# Mutating a minibinder against a Gemmiger DUF3783 protein

The target was a DUF3783 domain-containing protein from Gemmiger.

Target sequence: MKAHIVREPRCVLLWRVGADTPGYDALQRIARANKVQLRCVADGDLGALVGDLCAGRPAPDCAPLLAVPDTPALILSGMRHDNGELSAFLDTLKTAGFAVPVRCMVTPTNKSWTLAQLLMELAREHEAVTGKAEP

Starting binder sequence: MARVFLVSKRAFRIFEEFMRRLREDEGFPFRMLITDYDVYFRVEVFFEGSSEKEERFRSFLNEIIRYFKNQ

Modelled complex:
Amino acid sequence: MKAHIVREPRCVLLWRVGADTPGYDALQRIARANKVQLRCVADGDLGALVGDLCAGRPAPDCAPLLAVPDTPALILSGMRHDNGELSAFLDTLKTAGFAVPVRCMVTPTNKSWTLAQLLMELAREHEAVTGKAEP
Amino acid sequence: MARVFLVSKRAFRIFEEFMRRLREDEGFPFRMLITDYDVYFRVEVFFEGSSEKEERFRSFLNEIIRYFKNQ
Repeated sequence: MKAHIVREPRCVLLWRVGADTPGYDALQRIARANKVQLRCVADGDLGALVGDLCAGRPAPDCAPLLAVPDTPALILSGMRHDNGELSAFLDTLKTAGFAVPVRCMVTPTNKSWTLAQLLMELAREHEAVTGKAEP
Repeated sequence: MARVFLVSKRAFRIFEEFMRRLREDEGFPFRMLITDYDVYFRVEVFFEGSSEKEERFRSFLNEIIRYFKNQ
């Protein structure tokens, strides 16, 4: 089979989400059922472009010389919001007991950001919604 | 070999001084591609010397990483 260029790969980047996350087995099963690739990302991926990570393209190893966000996040690519596909996927996950504090769709704008840039923006938005006063 | 560093705006001057010393004092041949991402710089480093020199270069880069980790 020749390589196919998909405009937006069907995948979810997993930041601070792995086998020790409650509901991870359900996440794996539901992603497989929906033909969604799960890609665990780590500190070494922080300098890579979001679009490249979603496509599984190689990127140079990264050494972050700054503080990195620690809040678990899902970065979702390739599922349509306007036809309910994305909502159905997330609802299925929630019913199966999997949820994380932060979720973000890949867009034409943010696919060109580095993973670090996206995560920092999501962490700022999350802090604004939940407030630092939690305790 | 390519290697990427994410450097805060505040720490960038110190990082640049380390890299300048590697080029000027230690004689390592390398290039940097620096991109401004608002709250930090993304620095991609391309070493342009022999494999033997590259091992020494990486050793110095690891010391730089340790310096920033201990801040």

All structures and effects on binding described here were computed predictions, not measurements.

## 1. Y37→H and E44→V

The sequence containing Y37→H and E44→V was predicted to bind more loosely than the starting binder. In a binder loop, Y37 had rested against target T114, whereas histidine only grazed T114 and Q117. On the binder's third strand, valine lost the marginal contact E44 had made with target P60. Either loss could have mattered, and neither mutation was kept.

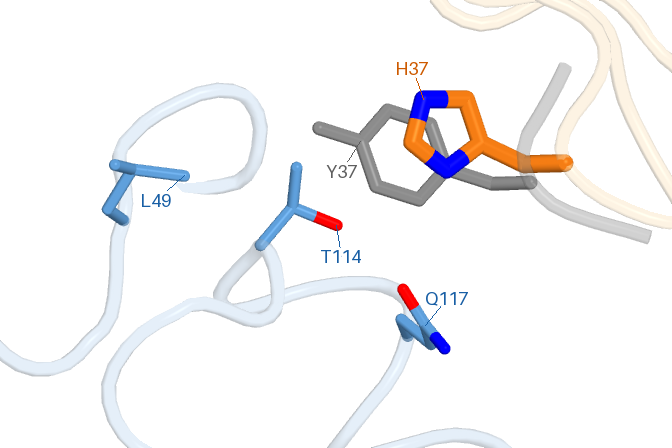
Binder Y37→H near target L49, T114 and Q117, with the old side chain gray, the new one orange and target residues blue. Only one of the repeated predictions is pictured each time, with dashes for its possible hydrogen bonds; only those that persist from model to model count as bonds in the text.

## 2. Y40→I

The Y40→I mutant's modelled grip was looser than before. The binder's loop tyrosine had lain against target L66, A116 and M120, hydrogen bonding to T114 and the backbone of Q117. Isoleucine preserved the nonpolar contacts but offered neither a hydroxyl nor a flat ring, and this mutant alone could not show which was missed. The parent sequence stayed unchanged.

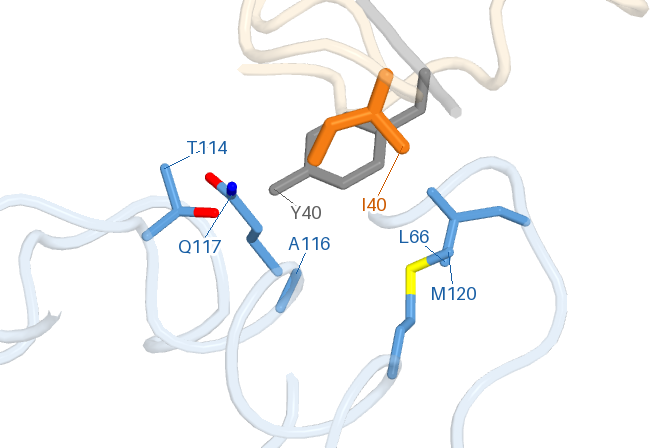
Binder Y40→I among target L66, T114, A116, Q117 and M120.

## 3. Y40→F

According to the prediction, Y40→F likely enhanced binding. Phenylalanine gave up the tyrosine's hydrogen bonds but sat against target L66, A116, Q117 and M120. Taken with the isoleucine result, this suggested that the largely nonpolar patch favored an aromatic ring, and that the hydroxyl's bonds did not repay the cost of removing it from water. F40 entered the parent sequence.

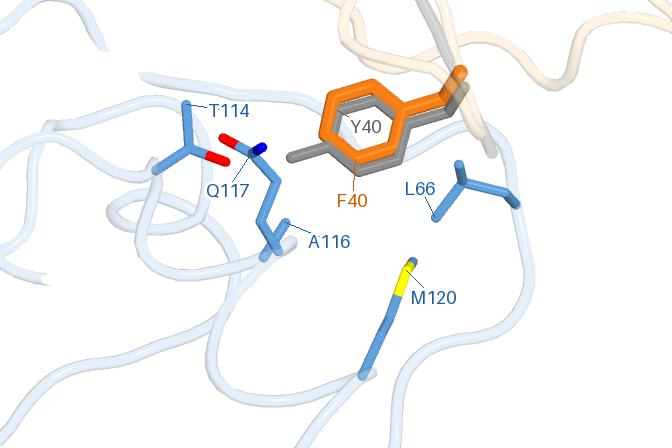
Binder Y40→F beside target L66, T114, A116, Q117 and M120.

## 4. F40→K and R42→Q

Following F40→K and R42→Q, predicted binding was greatly reduced. In the parent sequence, F40 had covered the target patch around L66 and M120, while R42, on the third strand, had hydrogen bonded to the backbone of target G47. The mutant could not be placed reliably on the target and was discarded. A charge on that nonpolar patch was a plausible cause, although the effect of R42→Q could not be separated.

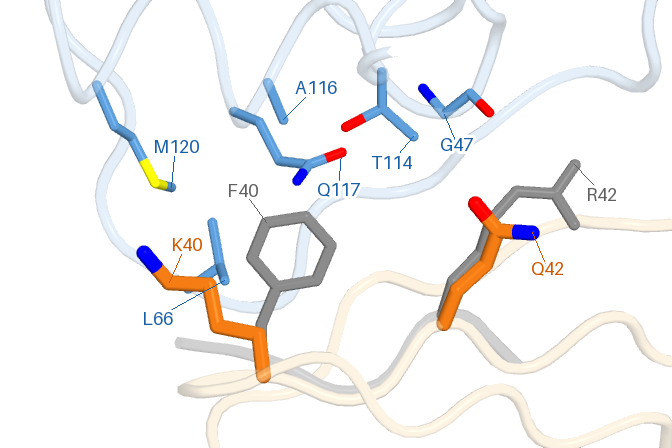
Binder F40→K and R42→Q, superimposed on the parent's pose, near target G47, L66, A116 and M120.

## 5. F68→L

F68→L sharply weakened computed binding and was not retained. From the binder's second helix, leucine still reached target L65, but binder I65 came away from target A63. On the first strand, binder R3 exchanged its salt bridge to target D61 for a backbone hydrogen bond, and binder A2 met target C62 and A63. These scattered changes suggested that the larger ring helped set how the whole binder sat.

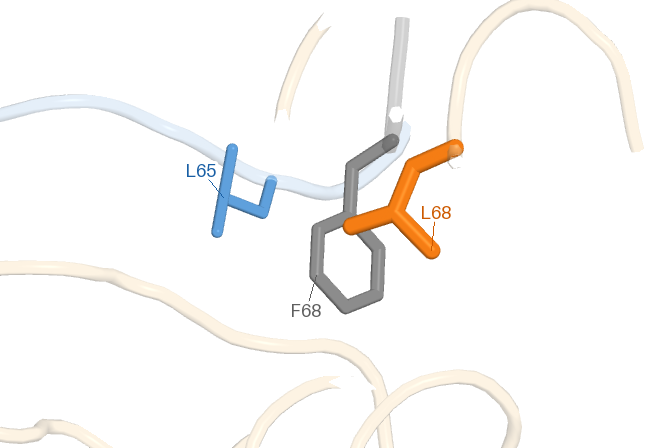
Binder F68→L next to target L65.

## 6. F5→L

The sequence containing F5→L bound much more loosely in the prediction and was dropped. On the binder's first strand, F5 had spanned target A63 and L65; leucine reached only L65. Binder I65 again left target A63, and the salt bridge from binder R3 to target D61 disappeared. New contacts from binder L6 to target G47, and from binder V7 and S8 to target L65, apparently could not replace what the broad ring had supported.

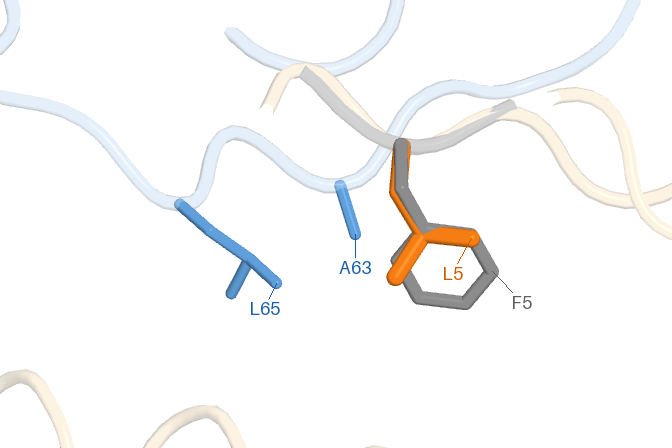
Binder F5→L alongside target A63 and L65.

## 7. F5→L and L6→E

With F5→L and L6→E, the binder's predicted grip was far looser than before. Binder L6 had nestled among target L46, C62, P64 and L66, its backbone hydrogen bonded to A63 and L65. No trustworthy arrangement of the mutant complex emerged. Burying a carboxylate there would probably be costly, though F5→L had already done heavy damage alone. Neither mutation was carried forward.

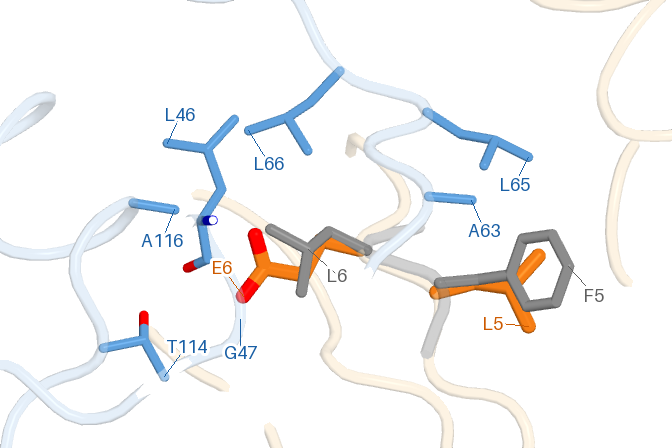
Binder F5→L and L6→E amid target residues including L46, A63, L65 and L66.

## 8. A2→M and L6→A

By the calculation, A2→M with L6→A likely diminished binding severely. The mutant's position was too uncertain to assign contacts, and the parent sequence stood. Binder A2 had only brushed target P60, whereas L6 had filled a hydrophobic site at the heart of the strand pairing. Emptying that site seemed the likelier explanation, but a penalty from methionine could not be excluded.

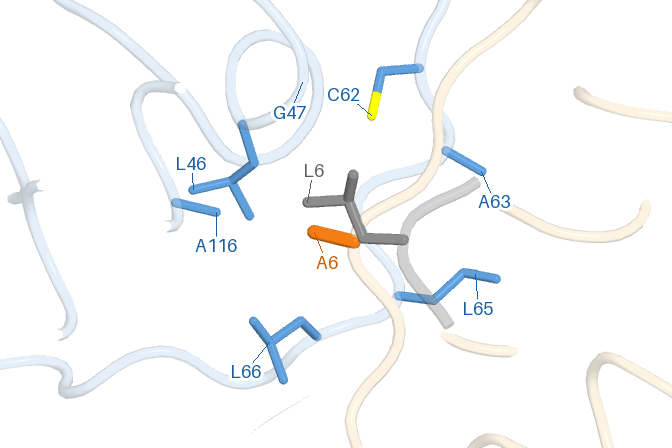
Binder L6→A surrounded by target residues including L46, C62 and L66.

## 9. R3→K and E16→M

Following R3→K and E16→M, predicted binding was enhanced. Lysine maintained the salt bridge that arginine had made from the first strand to target D61. Position 16, in the binder's first helix, had no consistent contact with the target as either glutamate or methionine. The contacts therefore did not explain the gain or single out either mutation. Both joined F40 in the parent sequence.

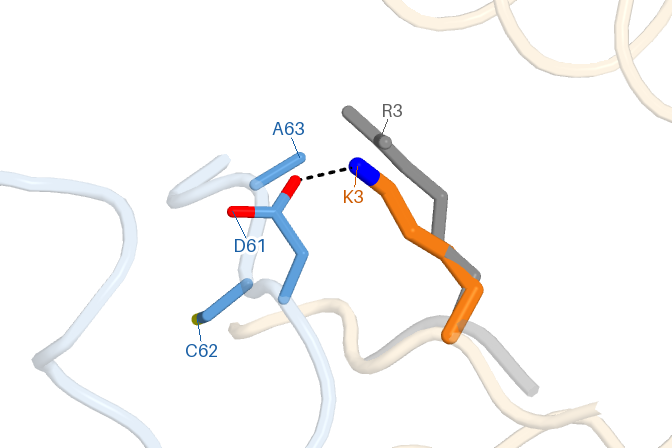
Binder R3→K near target D61, C62 and A63.

## 10. A2→V and F68→L

Together, A2→V and F68→L greatly weakened modelled binding, and neither was kept. Valine touched target P60 as alanine had, and leucine still met target L65. Binder L6 gained contact with target G47, and binder S8 with target L65 and L66, but binder I65 once more separated from target A63. The resemblance to F68→L alone pointed to the missing ring as the main liability.

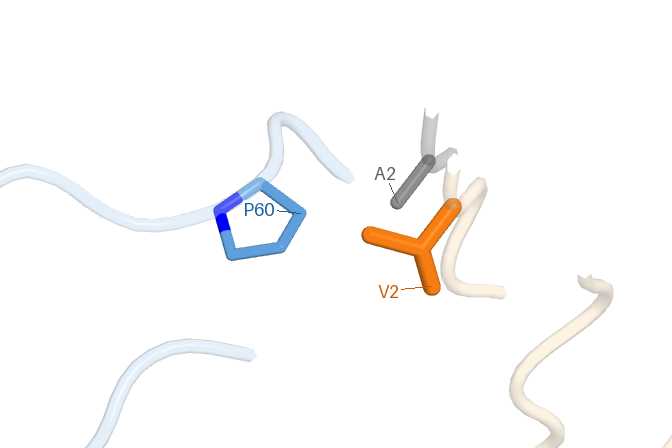
Binder A2→V beside target P60.

## 11. S8→A, F41→Y and F68→L

The sequence containing S8→A, F41→Y and F68→L was predicted to bind more loosely. Binder loop residue S8 had only skimmed target L65 and L66, whereas alanine formed a backbone hydrogen bond with L65. Binder L68 and K69 also touched that leucine, while position 41 on the third strand stayed out of steady contact.

The setback was smaller than in the earlier F68→L mutants, perhaps because binder I65 held its contact with target A63, though neither accompanying mutation could be credited individually. The parent sequence was retained.

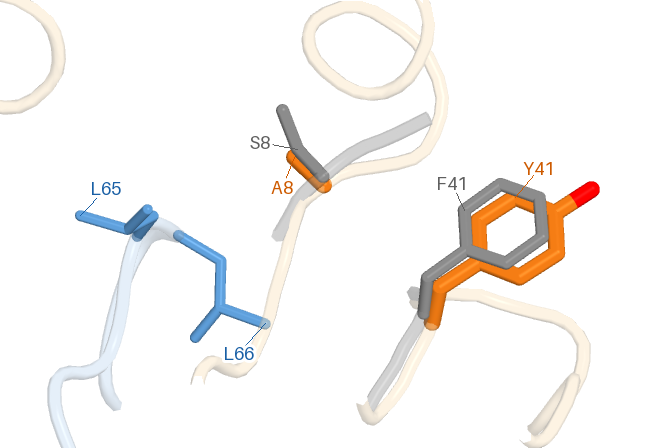
Binder S8→A and F41→Y with target L65 and L66.

## 12. K3→A

The K3→A mutant's computed grip was looser than the parent's, so lysine stayed. Alanine removed the salt bridge to target D61, and its neighbors let go too: binder A2 lost target P60, and binder V4 lost its backbone hydrogen bond to D61. Binder L6 and S8 picked up contacts farther along, but the charge pair appeared to be what fastened the beginning of the strand.

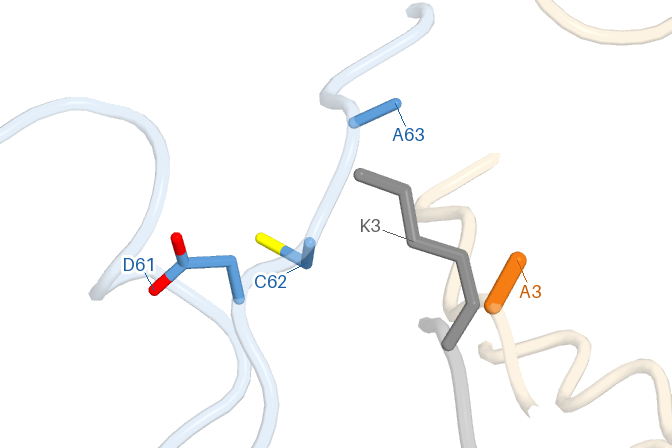
Binder K3→A alongside target D61, C62 and A63.

## 13. V39→E and K69→R

Judging from the prediction, V39→E with K69→R likely had little effect on binding. In the binder loop, V39 had made only glancing contact with target M120; glutamate leaned against it and formed a salt bridge to target R124. Neither lysine nor arginine at binder position 69, in the second helix, engaged the target consistently. The added contacts brought no clear benefit, and the pair was not adopted.

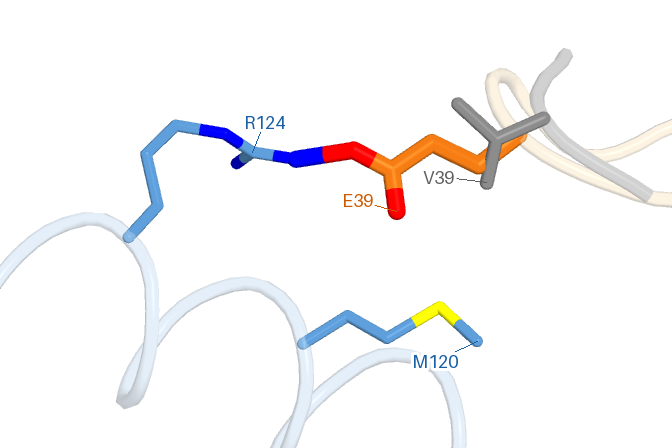
Binder V39→E near target M120 and R124.

## 14. V7→F

Following V7→F, modelled binding was greatly reduced, and valine was kept. This first-strand residue had lain at the fringe of target L65 and L66. Phenylalanine pressed directly against L65, but F15 in the binder's first helix lost that contact. Binder I65 also shifted from target A63 to L65, and binder A2 left target P60. The extra ring probably crowded a site already well covered by binder F5, F15 and F68.

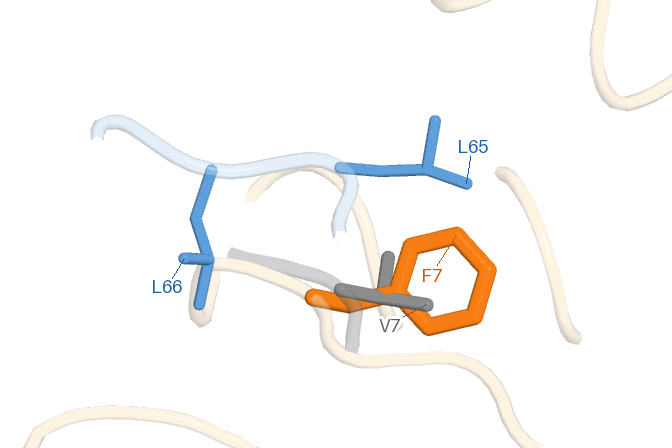
Binder V7→F next to target L65 and L66.

## 15. V39→E

V39→E alone left predicted binding essentially unchanged. The salt bridge to target R124 formed again, this time without close packing against target M120, which valine had lightly touched. The result argued against K69→R having masked a benefit earlier. At the rim of an interface, a charge pair may gain little over the same groups interacting with water. The parent sequence kept V39.

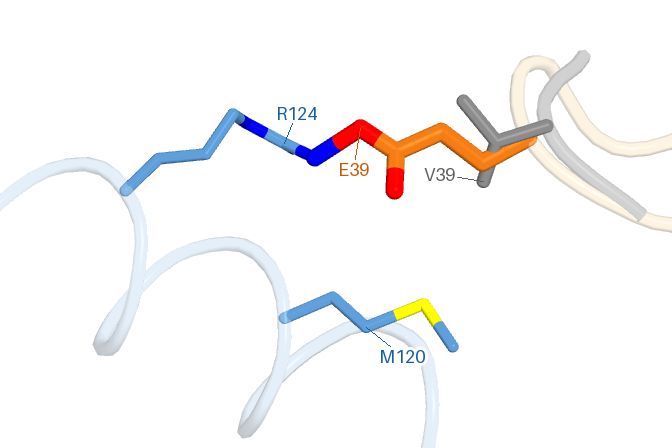
Binder V39→E with target M120 and R124.

## 16. T35→E, Y37→G and E52→A

The combination of T35→E, Y37→G and E52→A strengthened predicted binding and was adopted. Binder Y37 had rested on target T114 and Q117, contacts that glycine gave up. Binder positions 35, on the second strand, and 52, in the second helix, made no lasting contact before or after. The contacts thus left the gain unexplained. Glycine might have eased the loop bearing F40, but no mutant tested it alone.

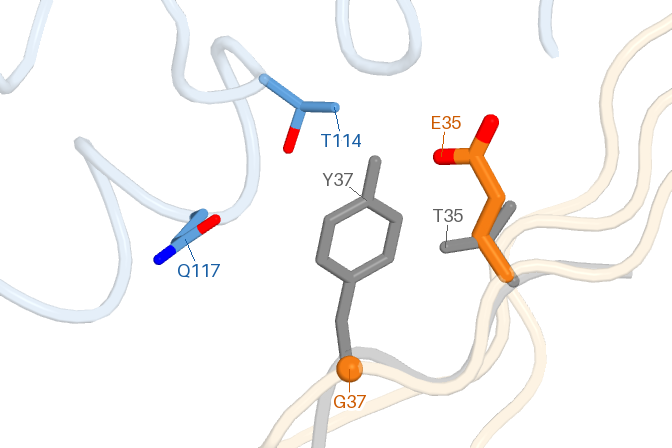
Binder Y37→G and T35→E with target T114 and Q117.

## The final design and what the target favored

Mutant 16 was the best design overall, with a confidently modelled interface and far better predicted binding than the start. It carried R3→K, E16→M, T35→E, Y37→G, Y40→F and E52→A.

Final binder sequence: MAKVFLVSKRAFRIFMEFMRRLREDEGFPFRMLIEDGDVFFRVEVFFEGSSAKEERFRSFLNEIIRYFKNQ

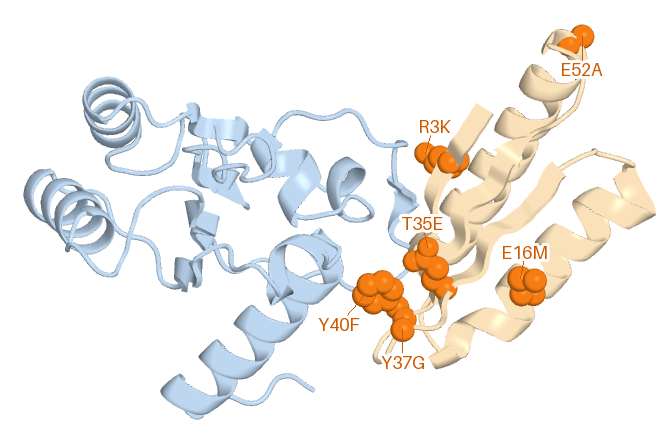
The final complex, with the target pale blue, the binder pale orange and side chains that differ from the start as orange spheres.

The predictions favored a binder whose first strand paired with target D61 to L65 through the backbones of V4 and L6. Along that strand, they favored a positive charge at position 3 facing target D61, and nonpolar side chains at 4 and 6, with V4 against target P60 and C62, and L6 among target L46, C62, P64 and L66. Phenylalanine was preferred to leucine at binder positions 5 and 68, which joined F15 around target L65 while binder I65 met target A63. At binder position 40, a ring without a hydroxyl best suited target L66, A116, Q117 and M120, with binder R42 bonding to the backbone of target G47 nearby.

The predictions argued against shrinking the rings at 5, 40 or 68, removing the charge at 3, or adding a ring at 7. Charge at 6 or 40 and truncation at 6 also looked unfavorable, though each was seen only alongside another mutation. Extra contacts alone were a poor guide: a salt bridge to target R124 added little, and new contacts did not make up for disturbing the packing around target A63 and L65.